# Nanobody mutations against a Cytophaga DUF721 protein

The target was the DUF721 domain-containing protein from Cytophaga.

Target sequence: MYNKPERDFKRKKDSLSIGDAIENWMDQLRVRGKYKETYIIQNWEKIMGTPIAKRTTNLYIRNKKLYIHLSSAPLKHELNQSKHKVVELLNKASGDKVLEDVIFL

Starting nanobody, numbered sequentially: EVQLVESGGGLVQTGDSLRLSCAASGSTFSILAAAWFRQAPGKQRELVARVEIGEPPEYADFAKVRFTISRDTAKQTVYLQMSSLRPEDTAVYYCAVQLFGKEYWGQGTQVTVSS

Modelled complex:
Amino acid sequence: MYNKPERDFKRKKDSLSIGDAIENWMDQLRVRGKYKETYIIQNWEKIMGTPIAKRTTNLYIRNKKLYIHLSSAPLKHELNQSKHKVVELLNKASGDKVLEDVIFL
Amino acid sequence: EVQLVESGGGLVQTGDSLRLSCAASGSTFSILAAAWFRQAPGKQRELVARVEIGEPPEYADFAKVRFTISRDTAKQTVYLQMSSLRPEDTAVYYCAVQLFGKEYWGQGTQVTVSS
């Protein structure tokens, strides 16, 4: 059973207008999207592997872009050459098209 | 899919040198981490050497002086240069590589060092 978004602490009733049904569906999409973003961040090492994870100093998503701070210039150079493949891998791992881009800093 | 092909093993005399190779195919990602392991008859598999991108190599005590691990990223190949071989180095040598969150193992190559 899903926890409802912070937007409204009260559970929605079964007796809904069409507008209420649309709003409920949109809320579920928002929660699902945030869950998939959280999955990527919480499973970073599992998805990307230890060499990348141990050199990652900061990791966050903003506007469907994943910002990845790396402590290794050789690694940053290597990954920048494969940005599109990294996006593809991360979206596949989460099971949804969560990211549009990755930024290595 | 990635396949690892090990080569360079064989029968040699005490004091000889060998270069083991482990070539990765089927991936466009560079090898980020690699290691060599060995397993002698009746023994547990043990680490010989490992290397990661941006780090110096690490070696087991028995290998520190006599063995060198290296990577050729252009050829997607990992090497183990073994010098001053001894009978106790007789084992099946396995390579392992890490490509982007997945670990792959080779089939092993036999190294036999006679007296």
């Amino acid at each position: 059973m899903y926890n409802k978004p912070e937007r409204d602490f009260k559970r929605k009733k079964d007796s809904l207008s069409i507008g209420d049904a649309i709003e409920n569906w949109m809320d579920q999409l928002r929660v699902r999207g945030k869950y998939k973003e959280t999955y990527i961040i919480q499973n970073w090492e599992k998805i990307m592997g230890t060499p990348i994870a141990k050199r990652t100093t900061n990791l966050y998503i903003r506007n469907k872009k994943l910002y990845i701070h790396l402590s290794s210039a050789p690694l940053k150079h290597e990954l920048n050459q494969s940005k599109h493949k990294v996006v593809e891998l991360l979206n596949k791992a989460s099971g949804d098209k969560v990211l549009e881009d990755v930024i290595f800093l | 899919e990635v396949q690892l092909v090990e080569s360079g093993g064989g029968l040699v005399q005490t004091g000889d040198s060998l270069r083991l190779s482990c070539a990765a195919s089927g991936s466009t990602f560079s090898i980020l981490a690699a290691a060599w392991f060995r397993q002698a008859p009746g023994k547990q598999r043990e680490l010989v050497a490992r290397v990661e991108i941006g780090e110096p190599p690490e070696y087991a005590d028995f290998a520190k002086v006599r063995f060198t691990i290296s990577r050729d990223t252009a050829k997607q190949t990992v090497y183990l240069q073994m010098s001053s071989l001894r009978p106790e180095d007789t084992a099946v040598y396995y390579c392992a590589v890490q490509l982007f969150g997945k670990e792959y193992w080779g089939q092993g190559t036999q190294v036999t060092v006679s007296s």

All structures and binding outcomes here were computed rather than measured.

## The nanobody's CDR3 and CDR1 loops

The first trial made F100A in CDR3. The starting nanobody, which served as the working design, had no reliably modelled binding position, so F100 had no assignable contacts. With F100A in place, predicted binding fell. Trimming the ring to a methyl group left the placement unresolved.

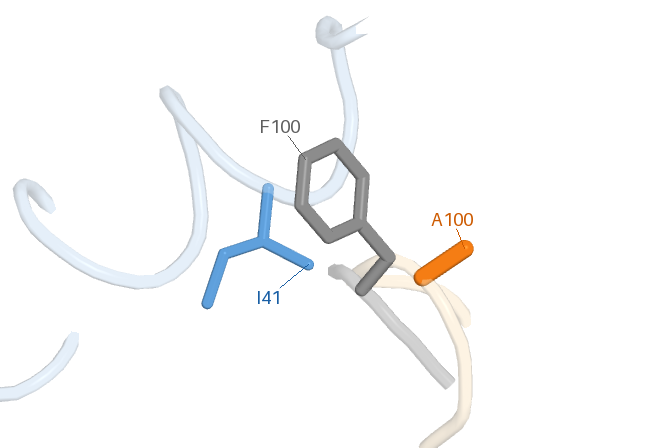
F100A near target I41, with the old binder laid onto the new pose (old side chain gray, new one orange, target residues blue). Throughout, dashed lines are the polar contacts of just the one model drawn; the text follows the consensus of the predictions, so the two can differ.

Next came S30F, at a CDR1 serine with no known partner. Of the working design and this variant, neither was predicted to be the better binder. The added aromatic bulk established no dependable interface, and the serine stayed.

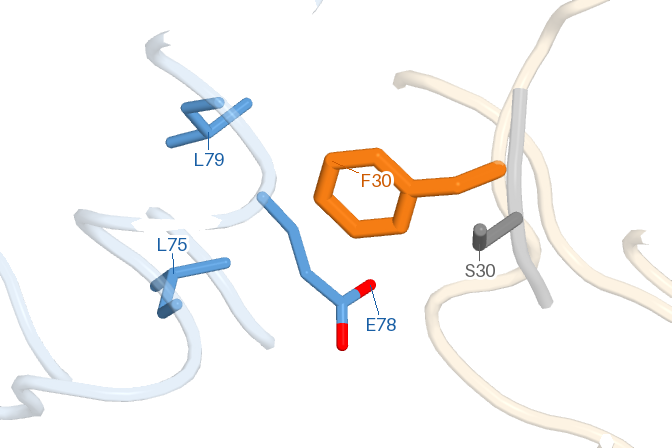
S30F with target L75, E78 and L79.

F100Q swapped the unplaced CDR3 phenylalanine for a polar amide. For this variant, predicted affinity declined. Its position was also uncertain, so contacts could not explain the drop.

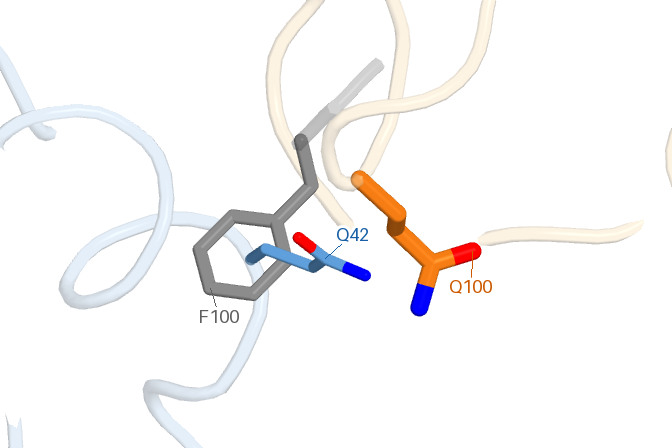
F100Q with target Q42, the old binder laid onto the new pose.

## CDR1 and its neighbouring loops

T28D and S30R in CDR1 came with I53F in CDR2, all at residues without established contacts. With these in place, modelled binding fell. The complex remained ill-defined, and the effects of the charges and the ring could not be separated.

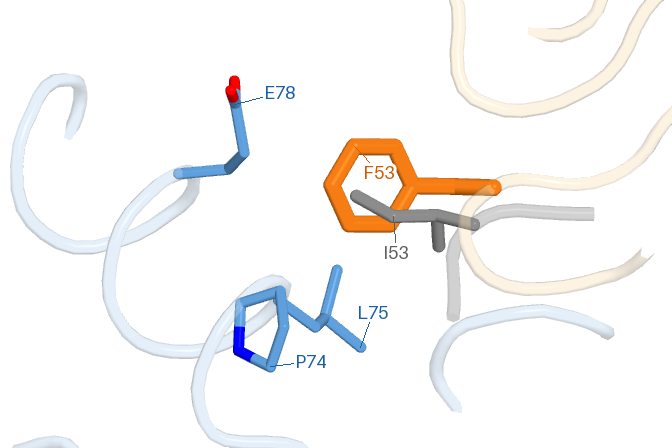
I53F with target P74, L75 and E78.

S30N was paired with G101L in CDR3, again with no known contacts to lose. Of the two designs, the working design was the better predicted binder. The variant found no settled position. Replacing glycine restricts a loop's backbone, which may have mattered, but G101L was never tested alone.

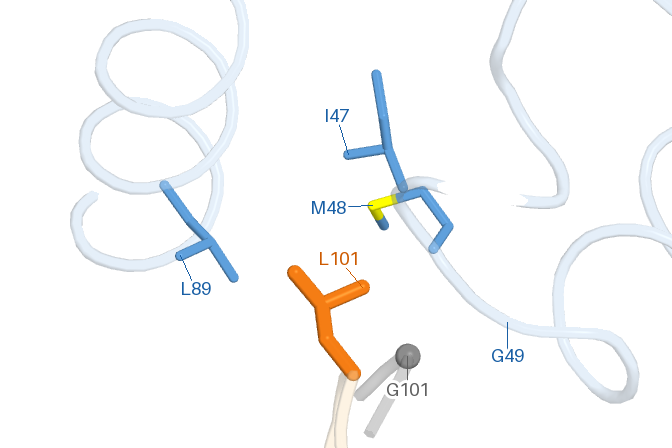
G101L with target I47, M48, G49 and L89.

F29Y added a hydroxyl to a CDR1 ring whose partners were unknown. Predicted affinity held about steady, and the placement stayed doubtful. The mutation was not carried forward.

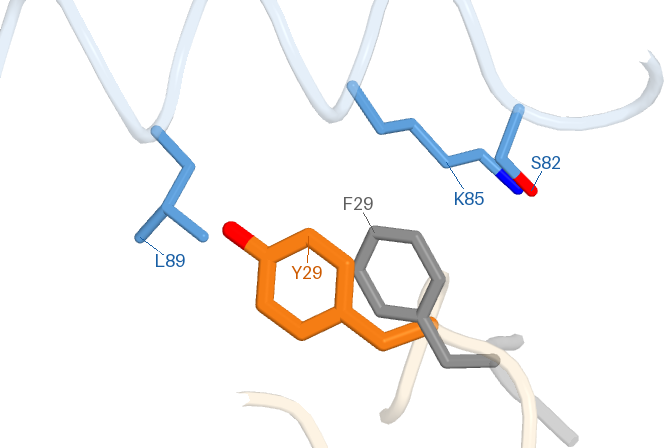
F29Y with target S82, K85 and L89.

F29Y was then combined with I53P, neither old residue having a defined contact. With both in place, computed binding fell, still without a trustworthy complex. Since F29Y alone was roughly neutral, the proline was the likelier cause, perhaps by constraining CDR2.

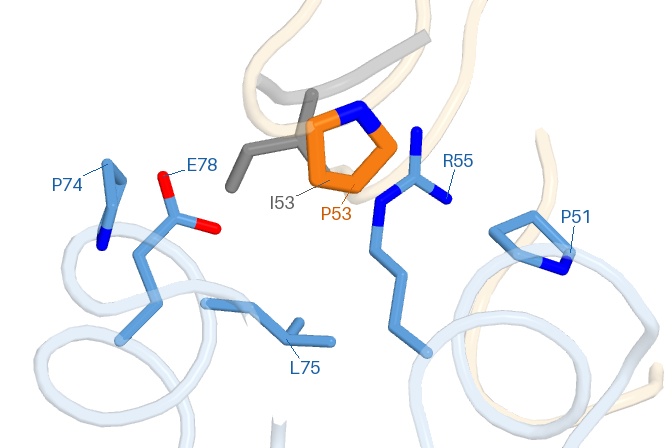
I53P with target P51, R55, P74, L75 and E78.

F29N and L32D made two unplaced hydrophobic CDR1 residues polar. The predictions favored the working design over this variant. No clear interface emerged, though the loss of nonpolar surface was a plausible cost.

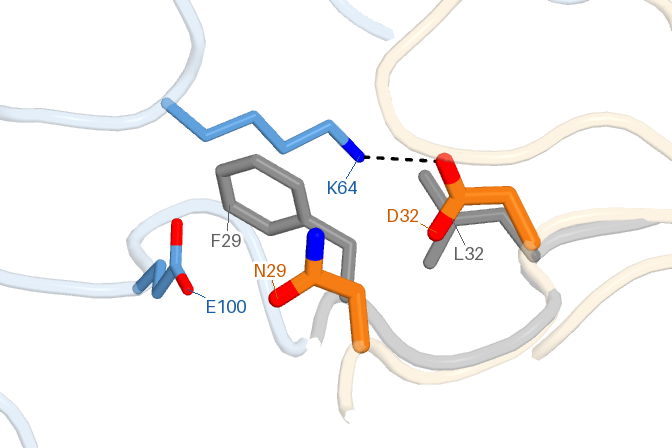
F29N and L32D with target K64 and E100, the old binder laid onto the new pose.

F29H and S30D changed adjacent CDR1 residues, still without assigned partners. For this variant, expected affinity declined. Its placement was too uncertain to show why, and the starting sequence remained the working design.

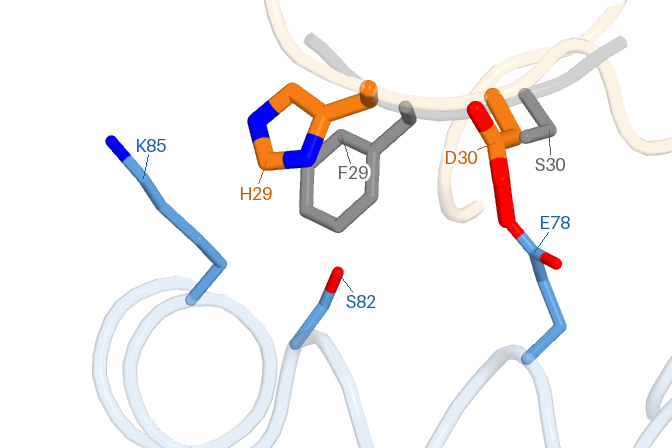
F29H and S30D with target E78, S82 and K85.

## Nanobody positions 100, 99 and 30

F100P put proline in place of the CDR3 phenylalanine, whose contacts were undefined. With F100P in place, predicted binding rose, and this became the working design. The nanobody now had a credible position, with P100 resting against target I52. Because alanine and glutamine had both fared worse, removing the aromatic ring was evidently not enough. Proline probably helped by shaping the loop while offering a compact nonpolar surface.

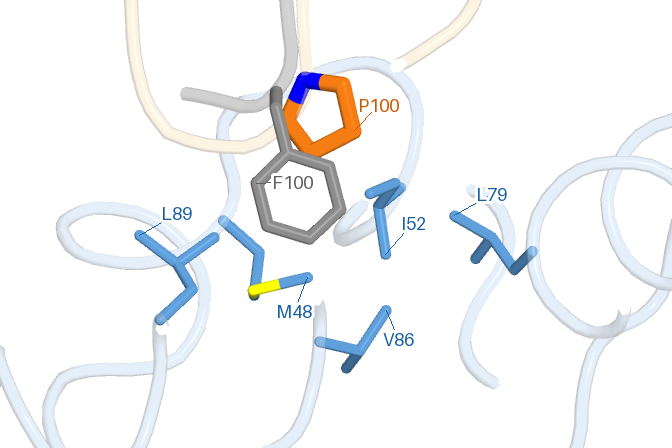
F100P with target M48, I52, L79, V86 and L89.

The next trial combined S30H and L99F. S30 lay against target E78 and hydrogen-bonded to it, while L99 only grazed target M48. Of the two designs, the variant was the better predicted binder, and both mutations were kept. H30 preserved the serine's interactions and added a backbone hydrogen bond to E78, whereas F99 still only brushed M48. That suggested position 30 as the source of the gain, although neither mutation was isolated.

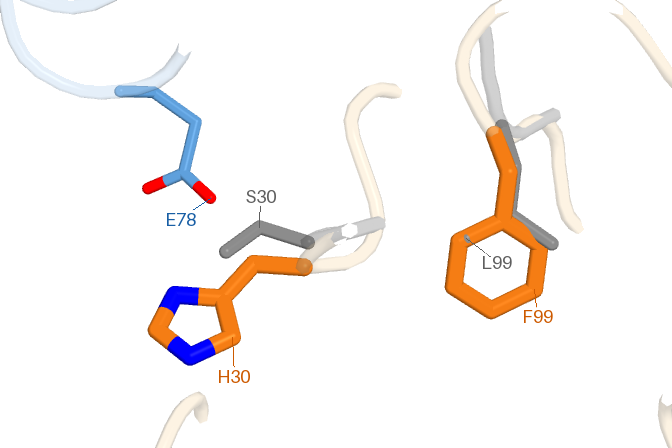
S30H and L99F, shown with target E78.

## CDR2 and the target's R55

G54N and E55D altered neighbouring CDR2 residues. G54 had lightly touched target P74, and the nanobody's E55 had formed a salt bridge with the target's R55. For this variant, predicted affinity declined sharply, and the nanobody could no longer be placed reliably. Aspartate keeps glutamate's charge but is one carbon shorter, so it may have failed to reach the arginine. The asparagine could also have contributed.

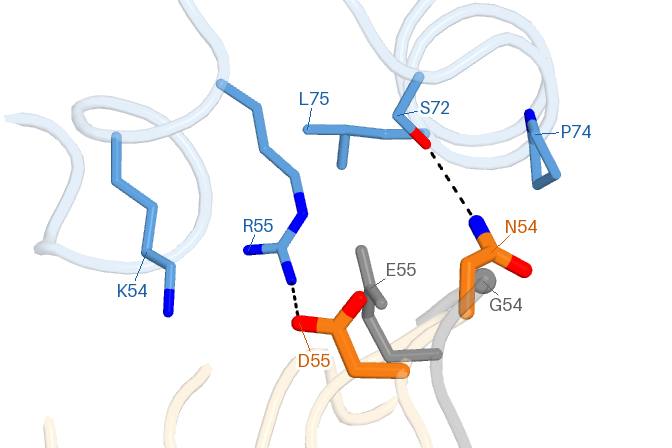
G54N and E55D with target K54, R55, S72, P74 and L75.

T28S came with G54D. T28 had leaned on target K85, and G54 had just its faint contact with P74. With these in place, modelled binding rose, and both joined the working design. S28 kept the K85 contact and gained a backbone hydrogen bond to target S82. D54 settled against target R55, formed a salt bridge with it and hydrogen-bonded to target S72. Elsewhere, nanobody F29 gained contact with target L79, and nanobody E55 paired with target K54.

Position 54 could therefore hold a side chain, and a carboxylate probably suited this basic patch in a way that neutral asparagine could not. The accompanying mutations differed, however, so the comparison was not clean.

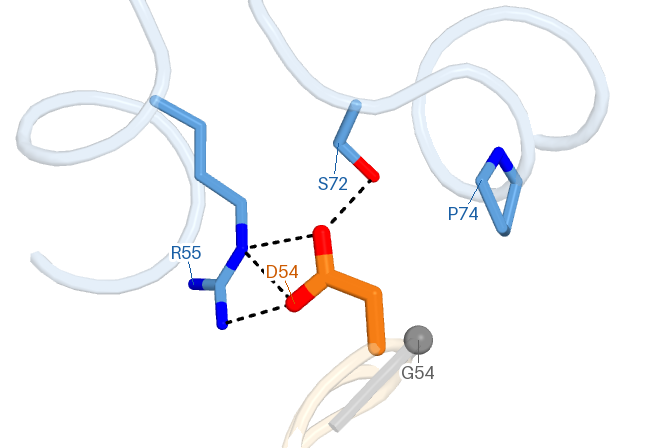
G54D with target R55, S72 and P74.

## The surface around target P51, P74 and L75

A33F, I53A and P57T were made together. A33 had skimmed target P51, I53 had sat against target P74, and P57 had no lasting target contact. Of the two designs, the variant was predicted to bind better, and it became the working design.

F33 spread across target P51, R55 and L75, while A53 only grazed P74 and T57 made no consistent contact. Nanobody L32 left target P51 and I52 and gained E78, and the nanobody's E55 lost its salt bridge to target K54. The ring probably covered enough nonpolar surface to outweigh these losses, though the three mutations shared the result.

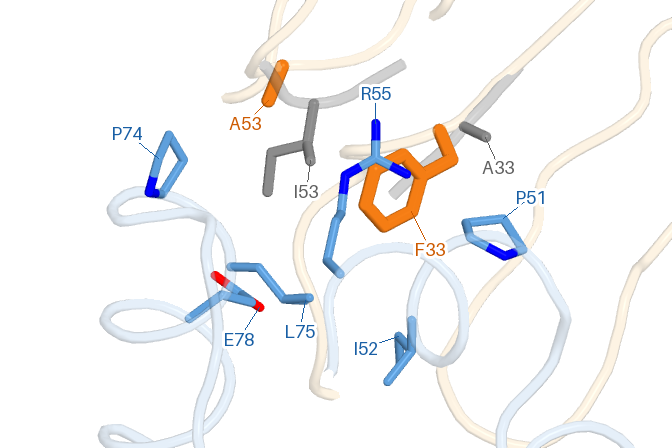
A33F and I53A with target P51, I52, R55, P74, L75 and E78.

F33I was paired with G101D. F33 had covered target P51, R55 and L75, and G101 had made a backbone-to-backbone hydrogen bond with target M48. For this variant, predicted affinity declined steeply, and no dependable binding position remained. Branched isoleucine may have been a poor substitute for a flat ring, or aspartate may have distorted the turn and put charge beside nonpolar residues.

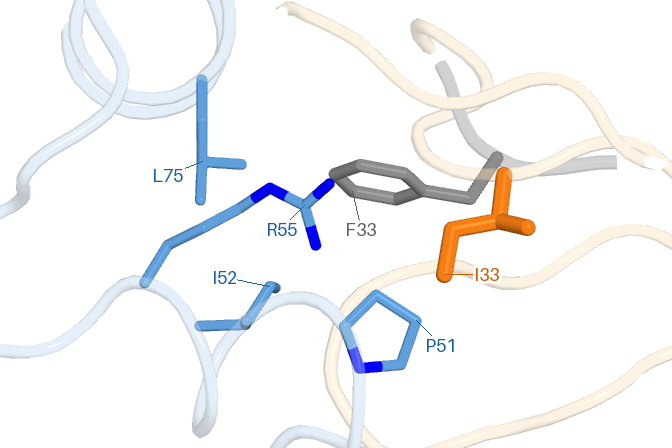
F33I with target P51, I52, R55 and L75, the variant laid onto the earlier design's pose.

L32Y and F33Q replaced a leucine lying against target L75 and E78 and the phenylalanine spanning P51, R55 and L75. With these in place, computed binding fell heavily, and the placement became uncertain. Tyrosine may have crowded the interface, while glutamine offered less hydrophobic cover. Both variants that gave up F33 had fared much worse, but each carried a second mutation.

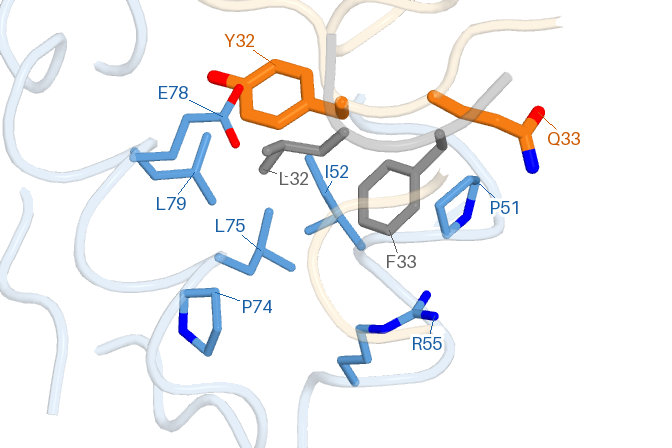
L32Y and F33Q with target P51, I52, R55, P74, L75, E78 and L79.

## What this target wants from a binder

The best design carried T28S, S30H, A33F, I53A, G54D, P57T, L99F and F100P. It had a confidently modelled interface and was predicted to bind far better than the start.

Final sequence: EVQLVESGGGLVQTGDSLRLSCAASGSSFHILFAAWFRQAPGKQRELVARVEADEPTEYADFAKVRFTISRDTAKQTVYLQMSSLRPEDTAVYYCAVQFPGKEYWGQGTQVTVSS

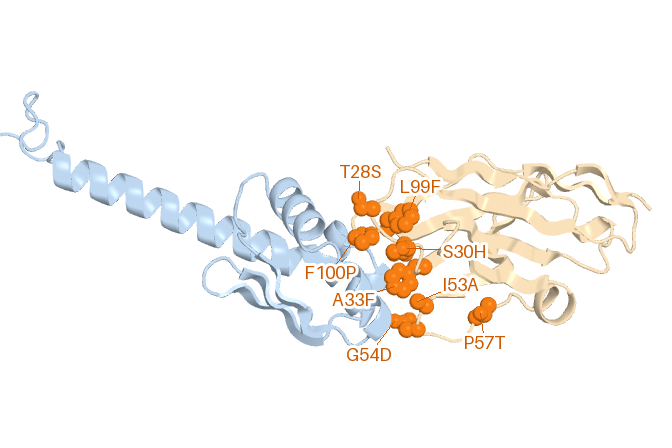
The final complex, with the target pale blue, the binder pale orange and side chains that differ from the start as orange spheres.

The predictions favored hydrophobic cover for the target's helices. Nanobody F29 lay across target E78, L79, S82, K85 and V86, with S28 also against K85. L32 met L75 and E78, and an aromatic ring at 33 covered P51, R55 and L75.

In CDR3, they favored proline at 100, against target I52 and L79, beside a glycine at 101 whose backbone bonded to target M48. Nanobody Q98 added contact with P51.

The favored polar groups were a hydrogen-bonding histidine at 30 for target E78, and acidic E52 and D54 for target R55. D54 also touched target P74 and hydrogen-bonded to S72.

The predictions disfavored alanine or glutamine at 100. On the weaker evidence of combined mutations, they also argued against replacing L32, F33 or G101, putting small polar residues at 29 or proline at 53, and pairing G54N with E55D.